# Nanobody substitutions against an NADPH-dependent FMN reductase-like domain-containing protein

The target is an NADPH-dependent FMN reductase-like domain-containing protein from Pseudomonadota.

Target sequence: MANVGRRQGRVLAFCGSSWRPARPRRLVEAAVDQLRVRHGIDSETCDLIDAGPGIAAFRREEMDAEARLLLERIEAAPALIIGCPVFQGGYPGLFKHVFDQIPEGALRDVPVLLTACGGGLRHALIVEHYLRPLFGYFEALTVPTAVYACAAEMDGDILATALGKRLEMAVEQFATLLTERRWAA

Starting nanobody: QVQLVESGGGLVQPGGSLRLSCAASGFTIDNAVMGWFRQDPGKEREFVAALIWAVDITAYADSVKGRFTISRDNAKNTLYLQMNNPKPEDTAVYYCARGRGGSPVHKPEKYDYWGQGTQVTVSS

All structures and binding outcomes here are predicted, not measured.

## CDR2 and the target's C-terminal loop

Round 1 changes nanobody tryptophan 53 to alanine and arginine 100 to lysine (numbering is sequential along each chain). Neither original residue touches the target steadily. Predicted affinity rises, and the variant becomes the working design. Lys100 only grazes target Arg181, while binder Arg72 no longer sits near target Arg6, possibly easing charge repulsion.

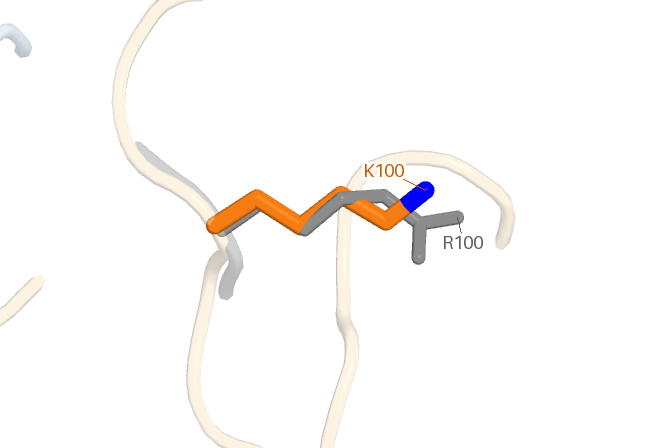
Arginine 100 to lysine, with the old side chain gray and the new orange; target residues, blue in other close-ups, are too distant to appear. Here and below, any dashes link polar atoms that lie close in one sampled model; the text counts only contacts that most of the models share.

Round 2 changes alanine 54, which brushes target Arg182, to arginine. The substitution is predicted to improve binding and is kept. Arg54 hydrogen-bonds to the backbone of target Leu177, Leu178 and Glu180 and lies against Arg182, whose backbone now bonds to binder Asn31. These bonds apparently outweigh the repulsion between the arginines.

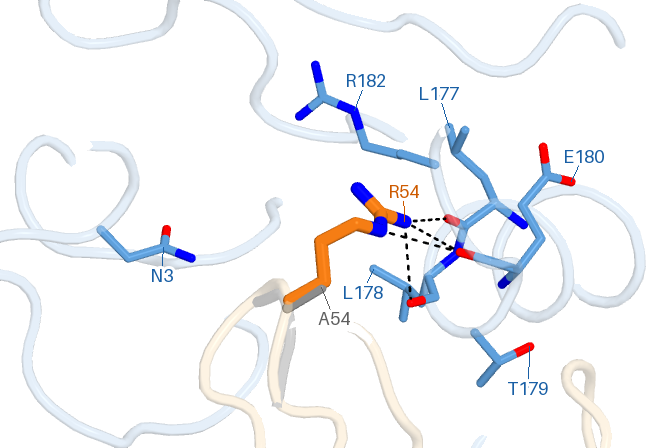
Alanine 54 to arginine, with target Leu177, Leu178, Glu180 and Arg182.

## The surface around target His39 and Thr179

Round 3 changes aspartate 30 to serine, serine 103 to glycine and histidine 106 to asparagine. Asp30 has no steady partner; in CDR3, Ser103 bonds to target His39 and Thr179, and His106 rests on His39 and Gly40. Predicted affinity falls sharply, and the variant is dropped. Both CDR3 positions lose His39, which may contribute.

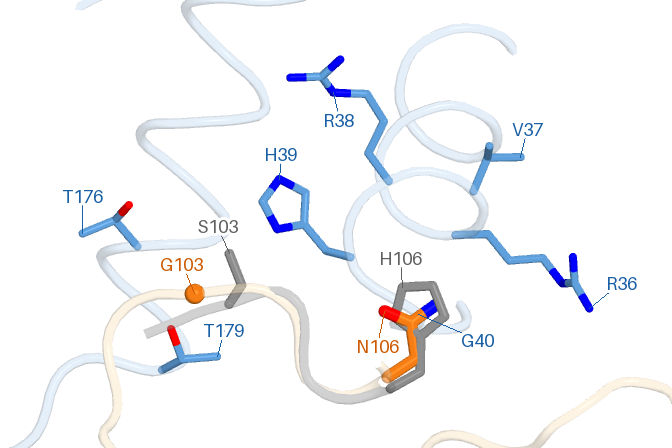
Histidine 106 to asparagine and serine 103 to glycine, with target His39, Gly40 and Thr179.

Round 4 changes isoleucine 52, a CDR2 residue seated against target Ile41 and Thr179, to valine. This is predicted to impair binding, so isoleucine stays. One carbon shorter, valine reaches Thr179 but not Ile41, a probable cost in this background.

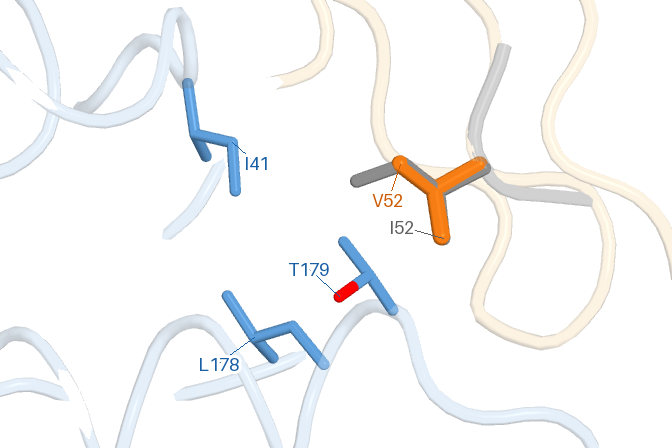
Isoleucine 52 to valine, with target Ile41, Leu178 and Thr179.

Round 5 combines isoleucine 52 to valine and histidine 106 to asparagine with proline 104 to glycine, removing a ring that leans on target His39. Predicted affinity falls steeply, and the working design stands. Gly104 only skims target Arg38 and His39, while Val52 lacks Ile41 and Asn106 lacks His39, suggesting cumulative loss of packing.

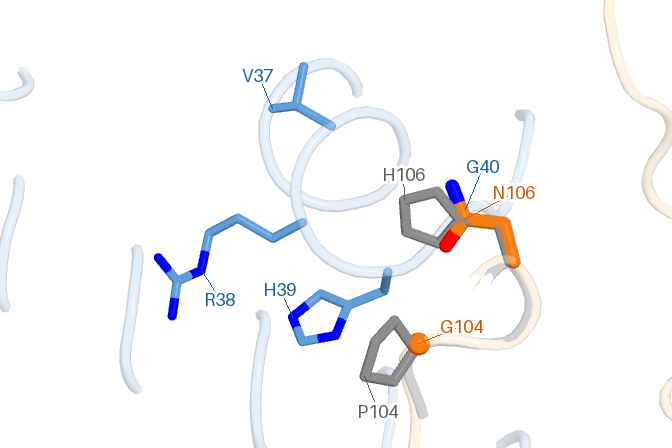
Histidine 106 to asparagine and proline 104 to glycine, with target Val37 through Gly40.

Round 6 changes glycine 102 to isoleucine, serine 103 to glycine and histidine 106 to asparagine. Gly102 shares a backbone hydrogen bond with target Thr179. The set is predicted to impair binding greatly and is discarded. Positions 102 and 103 retain only glancing contacts, and binder Thr58 and Tyr60 lose hydrogen bonds, so the interface seems to loosen broadly.

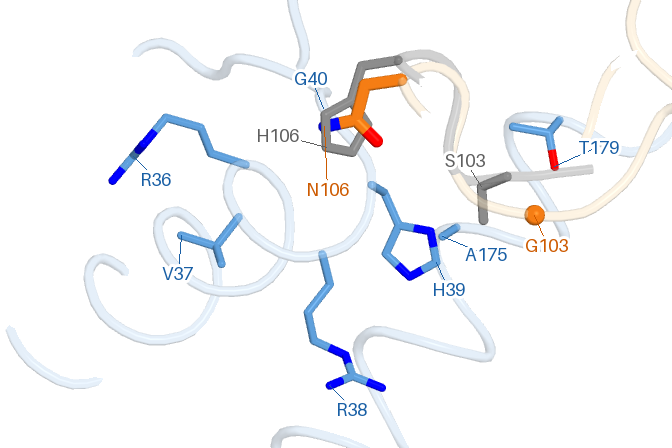
Histidine 106 to asparagine and serine 103 to glycine, with target His39, Ala175 and Thr179.

Round 7 changes serine 103 to glycine, proline 104 to glycine and histidine 106 to asparagine, replacing three residues that touch target His39. Predicted affinity rises, and all three carry forward. Gly103 keeps a backbone bond to target Thr179, Gly104 gains one to His39, and Asn106 meets Gly40. Binder Val105 now reaches target Ile41, and Lys107 bonds to the Arg38 backbone, although some bonds elsewhere disappear. Each substitution has appeared in a disfavored set; together they create three consecutive glycines, which may let the loop settle differently.

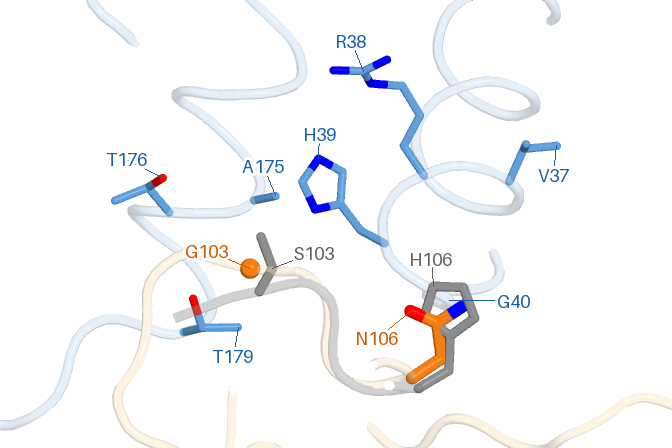
Histidine 106 to asparagine and serine 103 to glycine, with target Arg38, His39, Gly40 and Thr179.

Round 8 changes glycine 103 to tyrosine and valine 105 to leucine. Gly103 bonds to target Thr179, while Val105 pairs with the His39 backbone and touches Ile41. Predicted affinity falls far, and neither is kept. No reliable binding arrangement emerges, so crowding by the larger side chains is only a conjecture.

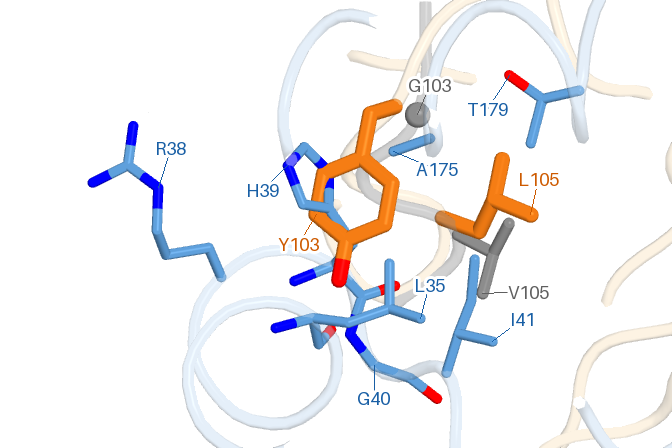
Glycine 103 to tyrosine and valine 105 to leucine, overlaid on the earlier pose, with target His39, Ile41 and Thr179.

## Contacts along the target's Gly9, Arg38 and Arg181 segments

Round 9 changes aspartate 56 to glutamate and glycine 99 to lysine. Asp56 lightly touches target Gly9, and the Gly99 backbone bonds to target Arg181. The pair is predicted to impair binding severely and is rejected. The nanobody cannot be placed confidently; a lysine near Arg181 might introduce repulsion.

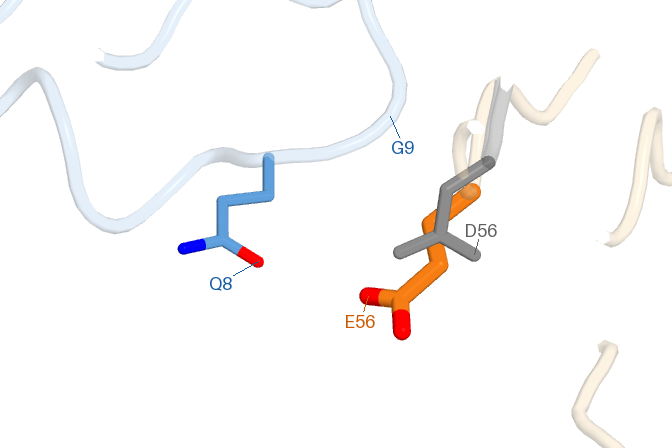
Aspartate 56 to glutamate, overlaid on the earlier pose, with target Gln8 and Gly9.

Round 10 changes glycine 103 to glutamine and glycine 104 to serine, where the backbone bonds to target Thr179 and His39, respectively. Predicted affinity falls markedly, so the glycines remain. Ser104 bonds to target Arg38 and His39, but Gln103 merely brushes Glu172 and Thr179, and binder Lys107 loses its Arg38 bond. Side chains here may distort the loop despite adding contacts.

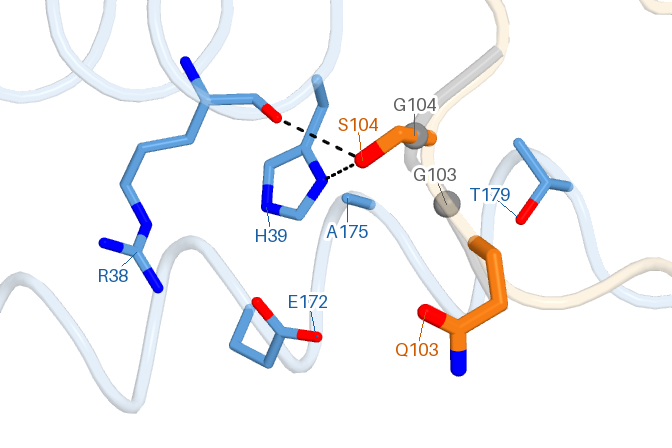
Glycine 103 to glutamine and glycine 104 to serine, with target Arg38, His39, Glu172 and Thr179.

Round 11 changes arginine 54 to glycine, aspartate 56 to glutamate and isoleucine 57 to leucine. Arg54 bonds to target Leu177 and Glu180, Asp56 grazes Gly9, and Ile57 lies against Gly9, Pro78 and Leu178. A large fall in predicted affinity excludes the set. Its placement is uncertain, though losing the arginine's bonds plausibly contributes.

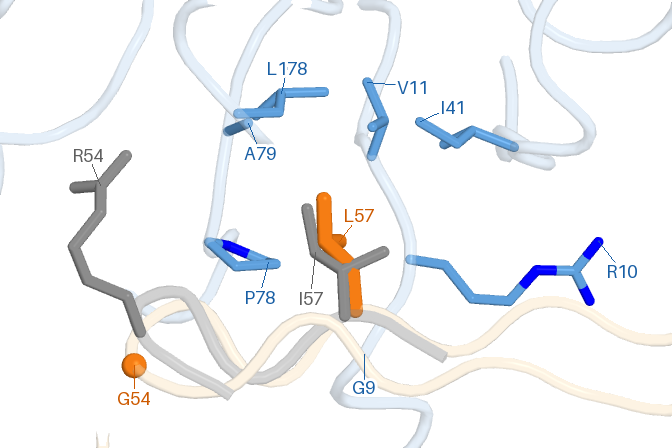
Isoleucine 57 to leucine and arginine 54 to glycine, overlaid on the earlier pose, with target Gly9, Pro78 and Leu178.

Round 12 changes glycine 104 to aspartate and lysine 107 to leucine; the originals bond to target His39 and the Arg38 backbone, respectively. This is predicted to impair binding strongly and is set aside. Asp104 still bonds to His39, but Leu107 has no steady contact and binder Gly102 loses its Thr179 bond. Lost anchoring or reduced flexibility could be responsible.

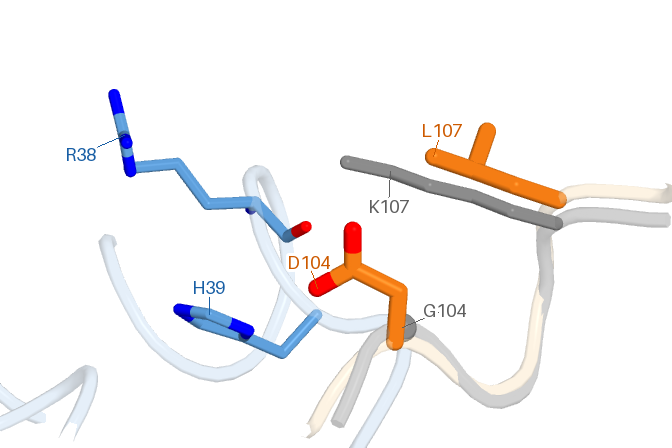
Glycine 104 to aspartate and lysine 107 to leucine, with target Arg38 and His39.

Round 13 changes asparagine 31 to glycine, arginine 98 to tyrosine and lysine 107 to tyrosine. Asn31 and Lys107 bond to the target backbone at Arg182 and Arg38, while Arg98 sits near the like-charged Arg181. Predicted affinity falls sharply, and none is retained. The nanobody shifts, Gly31 and Tyr98 lack steady partners, and Tyr107 only skims target Val37 and Arg38. The lost bonds probably outweigh any relief of repulsion.

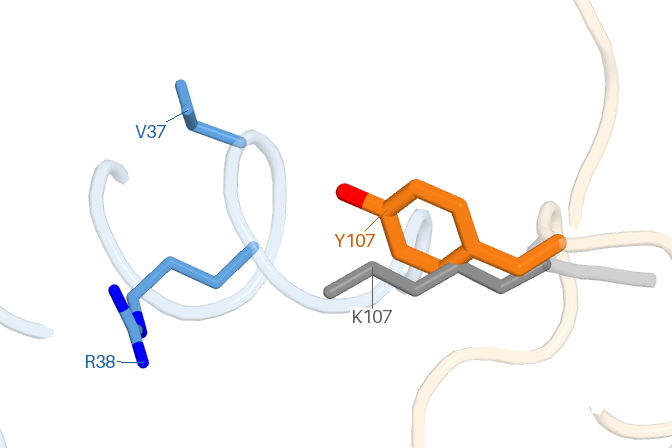
Lysine 107 to tyrosine, with target Val37 and Arg38.

## CDR2 and CDR3 beside target Gly40 and Ile41

Round 14 changes phenylalanine 27 to isoleucine, isoleucine 52 to valine and glycine 102 to isoleucine. Phe27 has no steady target contact, Ile52 touches Ile41 and Thr179, and Gly102 bonds to Thr179. The combination is predicted to improve binding and becomes the working design. Ile27 stays off the interface, Val52 loses Ile41, and Ile102 only grazes Thr176 and Thr179, so local contacts do not explain the gain. Binder Arg54 now nestles against target Leu177, Leu178 and Glu180, which may compensate.

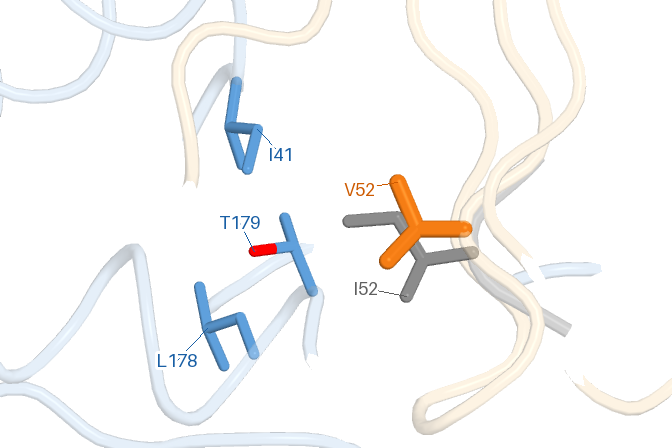
Isoleucine 52 to valine, with target Ile41, Leu178 and Thr179.

Round 15 changes lysine 100 to proline, asparagine 106 to histidine and tyrosine 111 to phenylalanine. The Lys100 backbone bonds to target Arg181, Asn106 bonds to the Val37 and Gly40 backbone, and Tyr111 has no steady partner. Predicted affinity falls steeply, leaving the working design unchanged. No dependable complex emerges; proline may restrict the CDR3 backbone, but its effect is not isolated.

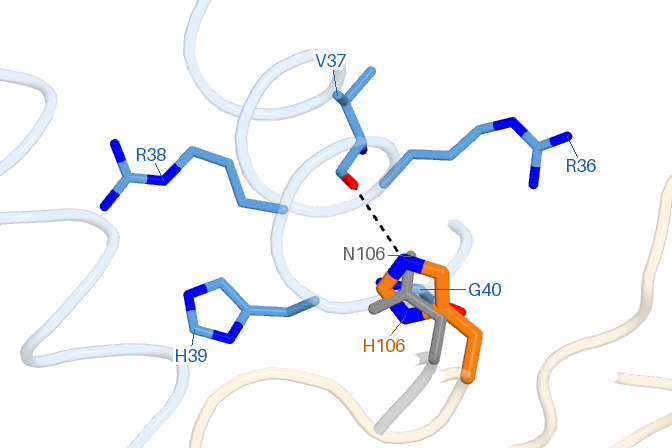
Asparagine 106 to histidine, with target Arg36 through Gly40.

## The whole interface

The round 14 design is the best overall, with a confidently modelled interface and predicted binding far better than at the start.

Final nanobody: QVQLVESGGGLVQPGGSLRLSCAASGITIDNAVMGWFRQDPGKEREFVAALVARVDITAYADSVKGRFTISRDNAKNTLYLQMNNPKPEDTAVYYCARGKGIGGVNKPEKYDYWGQGTQVTVSS

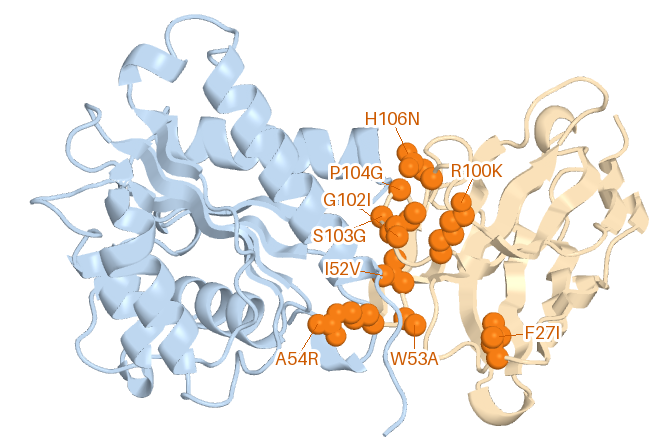
The final complex, with the target pale blue, the binder pale orange and side chains differing from the start as orange spheres.

The predictions favor a binder that grips exposed target backbone at Val37 through Gly40 and around Leu177. In CDR2, they favor a long hydrogen-bond donor, arginine, at 54, the only gain traced to a single substitution. Aliphatic binder residues at 33, 52, 55 and 57 cover target Thr179, Leu178, Pro111 and Pro78. Binder Lys65 and Asp112, both unvaried, form salt bridges with target Asp42 and Arg181.

In CDR3, the predictions favor Gly103, Gly104 and Asn106 together, beside compact Val105 and long, charged Lys107, with the backbone at 99 and 100 bonding to target Arg181. They disfavor combinations that add side chains back at 103 or 104, replace Arg54 or Lys107, or put lysine at 99 or proline at 100. Context matters throughout: valine at 52 is disfavored alone, yet belongs to the most favored design.